The starting design is a 124-residue nanobody (VHH) modelled against a bacterial DUF2442 domain-containing protein.

Target sequence: MFYPRIKDVKPLKDYTLIVAFDNGQIKKYDMRPLIAMPPFDILKDPLLFSMARVEAGGYGISWSDELDLSEYELWEHGELIANADAPPEG

Starting design: DVQLVESGGGLVQPGGSLRLSCAASGRTENIYNMGWFRQAPGKEREFIGAIIWSSGKTYYAVSEKGRFTISRDNSKNTLYLQMNSLRPEDTAVYYCAAVVKNRRGDGAISMLYWGQGTLVTVSS

Backbone model:
Amino acid sequence: MFYPRIKDVKPLKDYTLIVAFDNGQIKKYDMRPLIAMPPFDILKDPLLFSMARVEAGGYGISWSDELDLSEYELWEHGELIANADAPPEG
Amino acid sequence: DVQLVESGGGLVQPGGSLRLSCAASGRTENIYNMGWFRQAPGKEREFIGAIIWSSGKTYYAVSEKGRFTISRDNSKNTLYLQMNSLRPEDTAVYYCAAVVKNRRGDGAISMLYWGQGTLVTVSS
Repeated sequence: MFYPRIKDVKPLKDYTLIVAFDNGQIKKYDMRPLIAMPPFDILKDPLLFSMARVEAGGYGISWSDELDLSEYELWEHGELIANADAPPEG
Repeated sequence: DVQLVESGGGLVQPGGSLRLSCAASGRTENIYNMGWFRQAPGKEREFIGAIIWSSGKTYYAVSEKGRFTISRDNSKNTLYLQMNSLRPEDTAVYYCAAVVKNRRGDGAISMLYWGQGTLVTVSS
């Protein structure tokens, strides 16, 4: 695999996604550029934004059948903020 | 899948006009929308406007409405930004972006592609 699958996502009130990957890395992703553009602009509603779910298999997240982001986008453009599985000395 | 190349940036006098282009290549039939952003030094990236590719409907940030016009040429898969009445505050790197909706395995997957940007300098 070139990049890890998504294990969990936590949407924050400032439109940041906290994304945990199955390799133990945690990244934040800024949704503000996307929510400026259709069709993502409906996610300005905080209730809708809070409904983010990891897609089956960890290949993306979604808010509805038509609103989603790939694991590639979140991995490549997310900012590393933590590594829950700090690498063992090896 | 989709590559974006901006062009048309450069030095322009205050009050002048400039037209930016963004050529899309690759699997352009899956483009949902394209849009323009800019980033001035020391500032966050700022949305300018977008166009829904299938319909041609445009959307603008409130602050940019009236000076900037977004258009497209379907036959060339090219997005345009016409900028008029330019001010020094418009100095920034201008980025083209595209939301692409692909099918992958068991679902639809949206991806966001960015161009490398083109510098616009408005100098008095």

All structures and effects on binding are computed predictions, not measurements. Residues are numbered sequentially along each chain, without an antibody numbering scheme.

The binder meets the target with its three CDR loops and its framework. Framework Phe37, Phe47 and Trp114, CDR1 Tyr32 and Asn33, and CDR2 Ala50 and Tyr59 cover a largely nonpolar stretch from target Pro33 to Pro39, while framework Glu44 forms a salt bridge with target Arg32. CDR3 lies along an acidic segment from target Glu66 to Glu73. Each candidate is made from and compared with the parent, the best design so far.

## Candidate 1: Val99Trp

Val99 in CDR3 lightly contacts target Leu34, Met37 and Phe40. With Val99Trp in place, the binder is predicted to roughly match the parent, which is retained. The indole lies against target Pro39, Phe40 and Leu67, and binder Leu112 reaches target Leu69, but binder Ser110 loses its backbone hydrogen bond with target Ser70. These changes may cancel out.

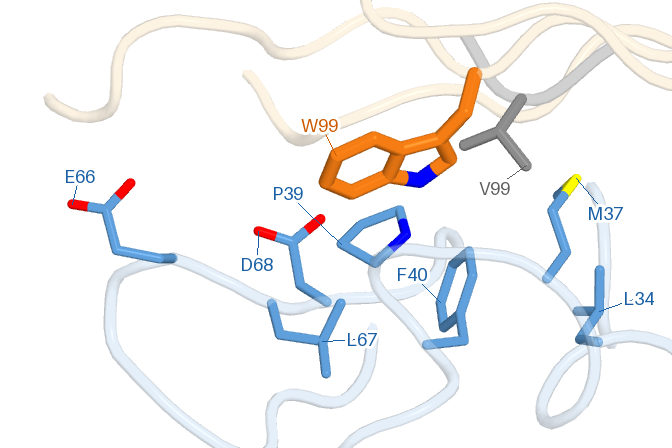
Val99Trp near target Pro39, Phe40 and Leu67, with the old side chain gray, the new one orange and target residues blue. In every panel, a dashed line is a polar contact in that particular model; the description keeps to bonds found in a majority of the models.

## Candidate 2: Arg104Asn

Arg104 in CDR3 forms a salt bridge with target Glu71. The Arg104Asn variant is expected to bind about as well, and the parent stays. Asparagine makes no lasting target contact, and binder Ile109 loses its packing against target Ser70. The salt bridge seems to add little, perhaps because water competes for both charges.

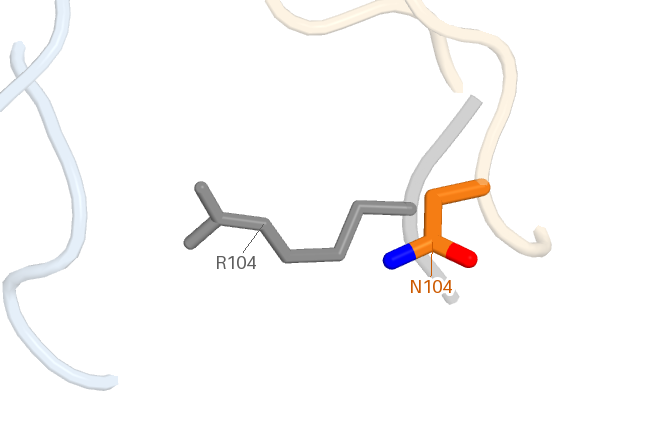
Arg104Asn, with the old binder laid onto the new pose and no target residue near enough to draw.

## Candidate 3: Lys101Asp

Lys101 in CDR3 hydrogen-bonds to the backbone of target Glu66. Swapping in Lys101Asp gives a weaker predicted binder, so lysine is kept. The complex cannot be modelled reliably, but aspartate lacks lysine's donor group and would probably be repelled by target Glu66 and Asp68.

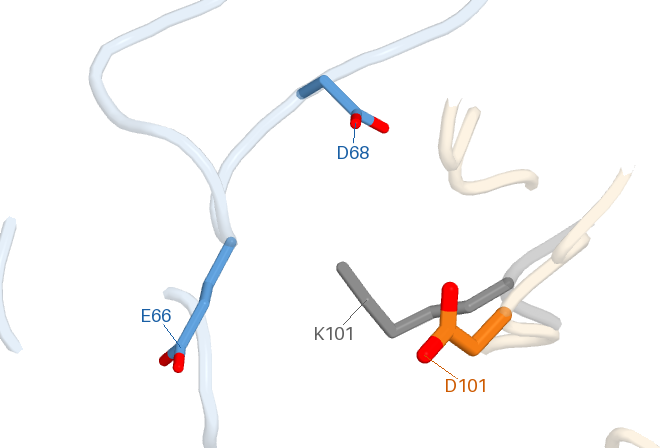
Lys101Asp beside target Glu66 and Asp68.

## Candidate 4: Asn33Gly/Ala108Val/Leu112Tyr

Asn33 in CDR1 hydrogen-bonds to the backbone of target Pro38. In CDR3, Ala108 grazes target Asp68, while Leu112 rests on target Leu34 and hydrogen-bonds through its backbone to target Glu73. The computed outcome of Asn33Gly/Ala108Val/Leu112Tyr is a large loss of binding, and the set is dropped. No dependable pose emerges. A missing hydrogen bond or crowding in CDR3 could contribute, but the effects cannot be separated.

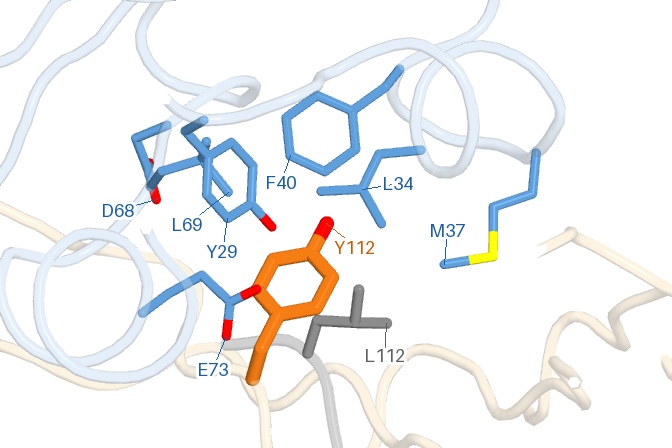
Leu112Tyr among target Tyr29, Leu34, Met37 and Glu73.

## Candidate 5: Gly35Leu

Gly35 in CDR1 has no persistent contact with the target. With Gly35Leu, the binder is predicted to rank below the parent, and glycine stays. Its placement is uncertain. A branched side chain may not fit near target Met37, or may disturb the nanobody's own packing.

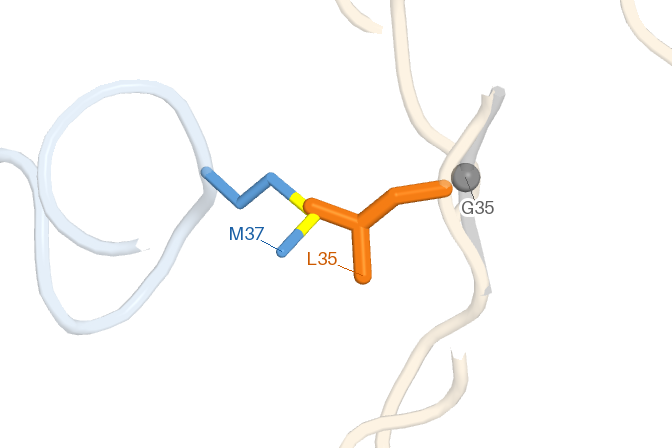
Gly35Leu near target Met37, with the variant laid onto the parent's pose.

## Candidate 6: Ile52Leu/Lys101Gly/Leu112Tyr

Ile52 in CDR2 brushes target Pro38. In CDR3, Lys101 bonds to the backbone of target Glu66, and Leu112 contacts target Leu34 and Glu73. With Ile52Leu/Lys101Gly/Leu112Tyr in place, predicted binding falls far short of the parent's, and none is kept. The binding geometry is unresolved. Tyr112 again accompanies a large loss, which casts suspicion on it, although removing the lysine could also matter.

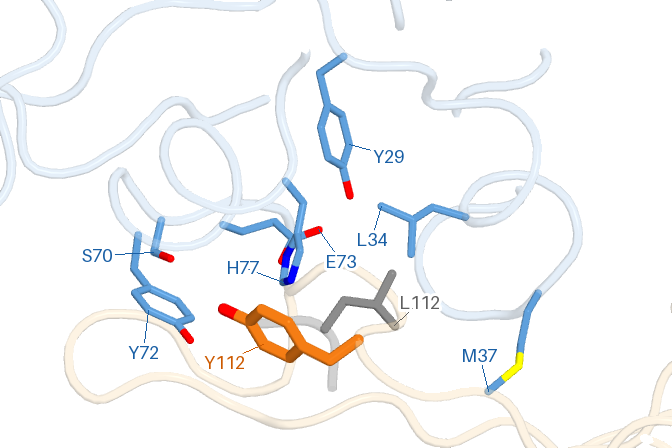
Leu112Tyr with target Leu34, Met37, Glu73 and His77.

## Candidate 7: Leu112Gly

Here binder Leu112, which covers target Leu34 and bonds to Glu73, changes alone. The Leu112Gly variant is predicted to bind worse and is set aside. There is no trustworthy pose to inspect, but glycine removes the nonpolar side chain and may loosen the backbone that supplies the hydrogen bond.

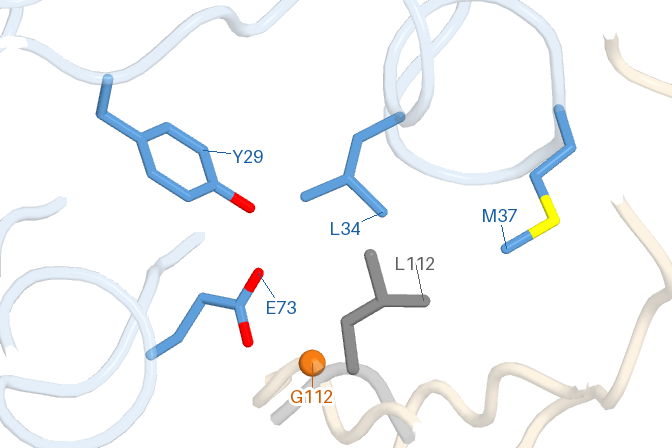
Leu112Gly facing target Tyr29, Leu34, Met37 and Glu73.

## Candidate 8: Ile109Arg

Ile109 in CDR3 sits against target Ser70. Swapping in Ile109Arg yields a stronger predicted binder, which becomes the parent. Arginine makes only glancing contact with target Tyr59, Asp68, Ser70 and Glu71, so direct contacts do not explain the gain. Its positive charge plausibly suits this acidic surface.

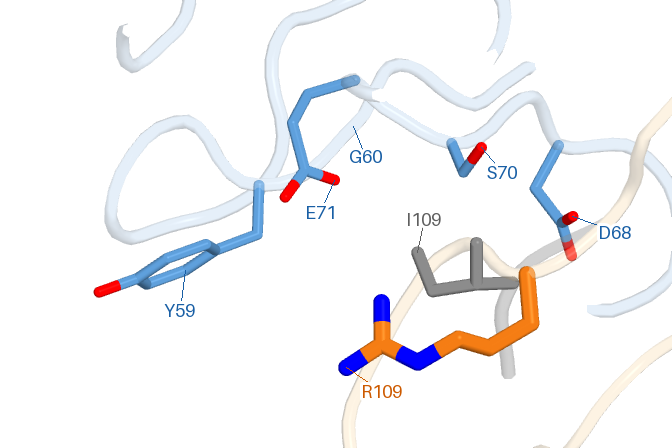
Ile109Arg near target Tyr59, Asp68, Ser70 and Glu71.

## Candidate 9: Asn33Tyr

In the new parent, Asn33 touches target Met37 and hydrogen-bonds to the backbone of target Pro38. The modelled outcome of Asn33Tyr is a loss of binding, so asparagine remains. Tyrosine keeps both interactions and adds packing against target Pro38 and Pro39. Binder Lys101 and Arg104 gain salt bridges to target Asp68 and Glu71, and binder Arg109 meets target Glu55. These added contacts leave the loss unexplained.

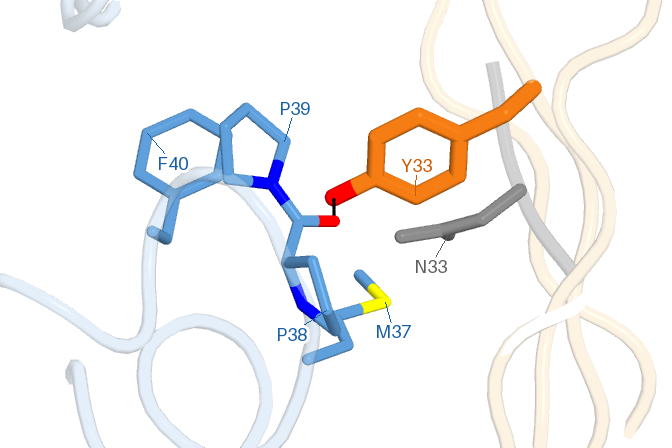
Asn33Tyr alongside target Met37, Pro38, Pro39 and Phe40.

## Candidate 10: Ile52Leu/Arg109Lys/Leu112Arg

Binder Ile52 rests on target Pro38, and Arg109 skims the acidic segment. Binder Leu112 covers target Leu34, its backbone bonding to target Glu73 and His77. With Ile52Leu/Arg109Lys/Leu112Arg, the binder is expected to rank far below the parent, which stands. No reliable complex is obtained. Placing a charge against target Leu34 is the most drastic change and a plausible cause, though it is not isolated.

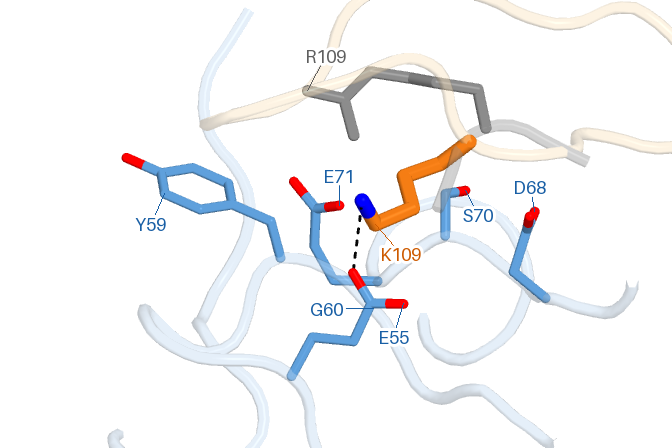
Arg109Lys near target Glu55, Tyr59, Asp68 and Glu71.

## Candidate 11: Leu112Phe

Binder Leu112 meets target Leu34 with its side chain and target Glu73 and His77 with its backbone. With Leu112Phe in place, predicted binding is about level with the parent's, and leucine is retained. The ring contacts target Leu34 and Met37, and the bond to Glu73 persists while that to His77 is lost. The site apparently accepts a larger nonpolar group without rewarding it.

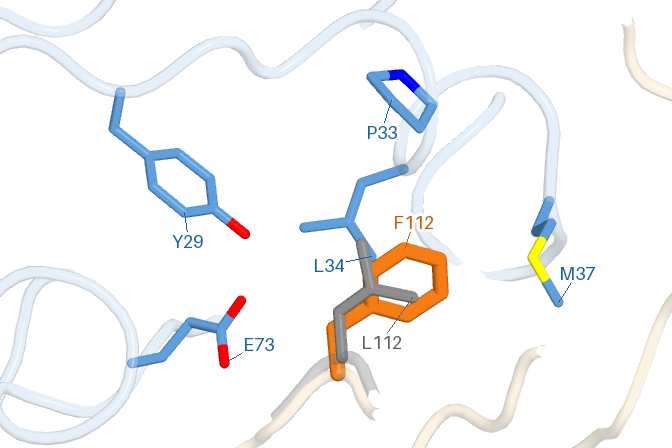
Leu112Phe with target Pro33, Leu34, Met37 and Glu73.

## Candidate 12: Gly35Glu/Arg109Lys/Ser110Asp

Binder Gly35 just reaches target Met37, and Arg109 lies loosely over the acidic segment. Ser110 in CDR3 nestles against target Phe40, Asp68 and Leu69, hydrogen-bonding with Asp68 and Ser70. The Gly35Glu/Arg109Lys/Ser110Asp variant is predicted to bind far worse and is discarded. Its pose is uncertain and no single mutation can be blamed. Asp110 could repel target Asp68, and Glu35 could bury a charge beside target Met37.

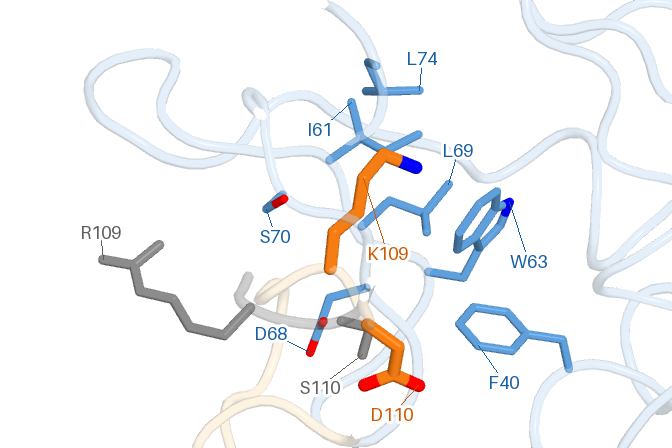
Ser110Asp and Arg109Lys near target Phe40, Asp68, Leu69 and Ser70, with the variant laid onto the parent's pose.

## Candidate 13: Met111Glu

Met111 in CDR3 leans on target Tyr72. Swapping in Met111Glu produces a much stronger predicted binder, and it joins Ile109Arg in the parent. Glutamate hydrogen-bonds to target Ser70 and packs against Ser70, Tyr72 and Glu73. Binder Lys101 gains a salt bridge with target Asp68, and binder Arg104 settles against target Ser70 and Tyr72. Despite the nearby acids, a well-placed hydrogen-bond acceptor may help seat the whole loop.

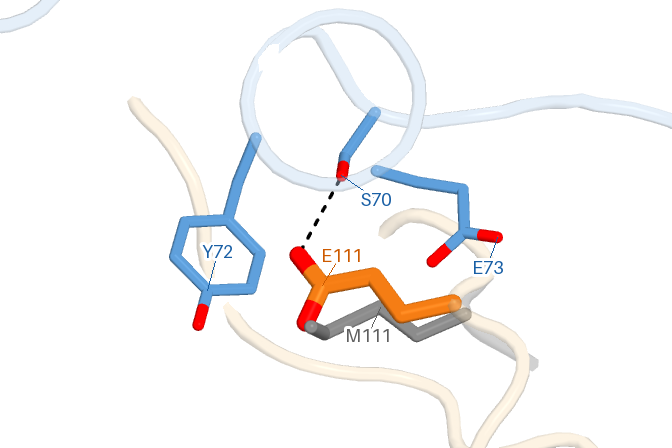
Met111Glu beside target Ser70, Tyr72 and Glu73.

## Candidate 14: Asn33Tyr

In the Glu111 parent, Asn33 still hydrogen-bonds to the backbone of target Pro38. The predicted outcome of Asn33Tyr here is a large loss of binding, leaving the parent unchanged. Tyrosine preserves the bond and lies against target Pro38 and Pro39, but binder Ala50 loses its packing against target Met37. The ring may fit poorly among its present neighbours, though the contacts hardly account for so large a drop.

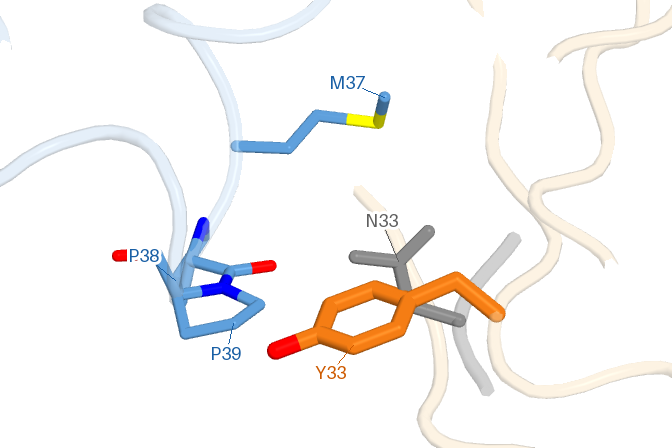
Asn33Tyr next to target Met37, Pro38 and Pro39.

## Candidate 15: Asn33Tyr/Ile52Asp/Val99Ile

Binder Asn33 and Ile52 both contact target Pro38, while Val99 only grazes target Leu34, Met37 and Phe40. With Asn33Tyr/Ile52Asp/Val99Ile, the binder is predicted to rank above the parent and replaces it. Ile99 now packs against those same nonpolar residues. Tyr33 covers target Pro38 and Pro39 without the hydrogen bond, Asp52 makes no stable target contact, and binder Ala50 shifts from target Met37 to Pro38.

Because Asn33Tyr alone is unfavorable, its companions must either accommodate or outweigh it. Isoleucine may fill a gap, and losing Ile52 may make room for the ring, but neither is tested separately.

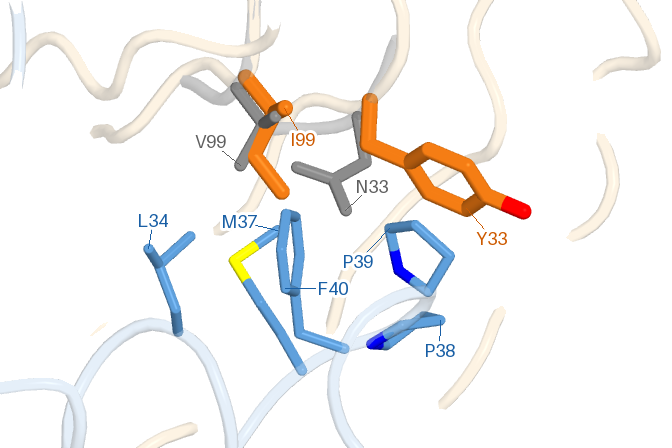
Val99Ile and Asn33Tyr with target Leu34, Met37, Pro38, Pro39 and Phe40.

## Candidate 16: Gly35Ser/Tyr59Leu/Ser110Glu

Binder Gly35 lightly touches target Met37, CDR2 Tyr59 rests on target Pro38, and binder Ser110 hydrogen-bonds with target Asp68 and Ser70. With Gly35Ser/Tyr59Leu/Ser110Glu in place, the binder is expected to underperform the parent by a wide margin, and the set is rejected. It cannot be positioned with confidence. An acid at binder position 110 may again disrupt the hydrogen bonds, though either other mutation could contribute.

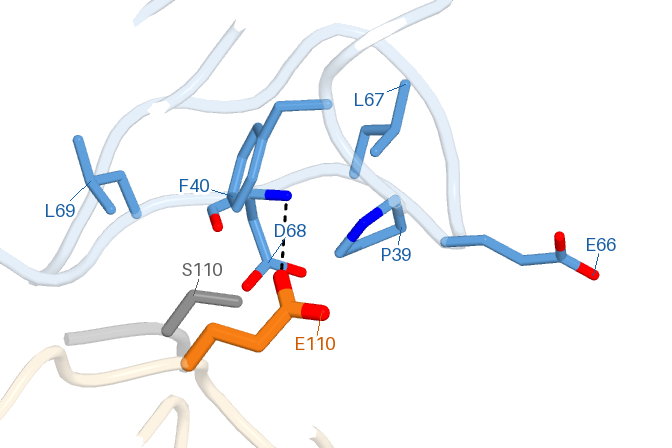
Ser110Glu among target Phe40, Glu66, Asp68 and Leu69.

## Best design and target preferences

The best design is candidate 15, which carries Asn33Tyr/Ile52Asp/Val99Ile/Ile109Arg/Met111Glu. It is predicted to bind far better than the starting design, with a confidently modelled interface.

Final sequence: DVQLVESGGGLVQPGGSLRLSCAASGRTENIYYMGWFRQAPGKEREFIGAIDWSSGKTYYAVSEKGRFTISRDNSKNTLYLQMNSLRPEDTAVYYCAAIVKNRRGDGARSELYWGQGTLVTVSS

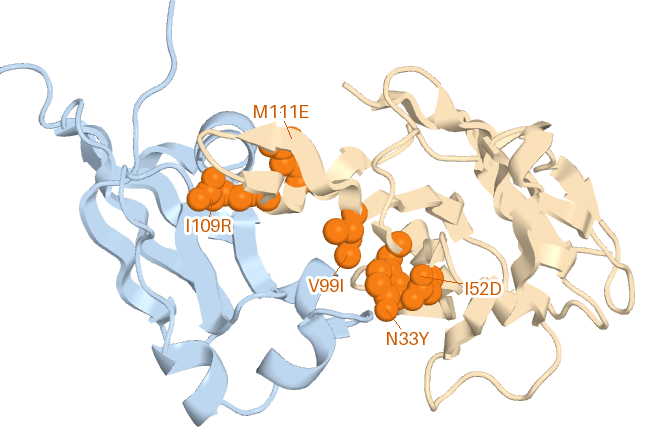
The whole final complex, with the target pale blue, the binder pale orange and side chains that differ from the start as orange spheres.

Over the nonpolar patch from target Pro33 to Phe40, the predictions favor a close hydrophobic fit. Binder Tyr32, Phe37, Phe47, Ala50, Tyr59, Ile99, Leu112 and Trp114 provide it. Position 112 suits leucine or phenylalanine, and tryptophan at 99 adds nothing. Tyr33 appears in an improved design only alongside Asp52 and Ile99, so these are best kept together.

Along the acidic segment, the predictions favor positive charge and precise hydrogen bonds. In the final model, binder Lys101 and Arg109 form salt bridges with target Asp68 and Glu55, the small Ser110 pairs with the target strand at Asp68 and Ser70, and Glu111 bonds to target Ser70.

The predictions argue against binder Asp101, Leu35, Gly112 and Tyr33 on its own. Acids at 110 and tyrosine or arginine at 112 also look unfavorable, although they appear only in combination with other mutations.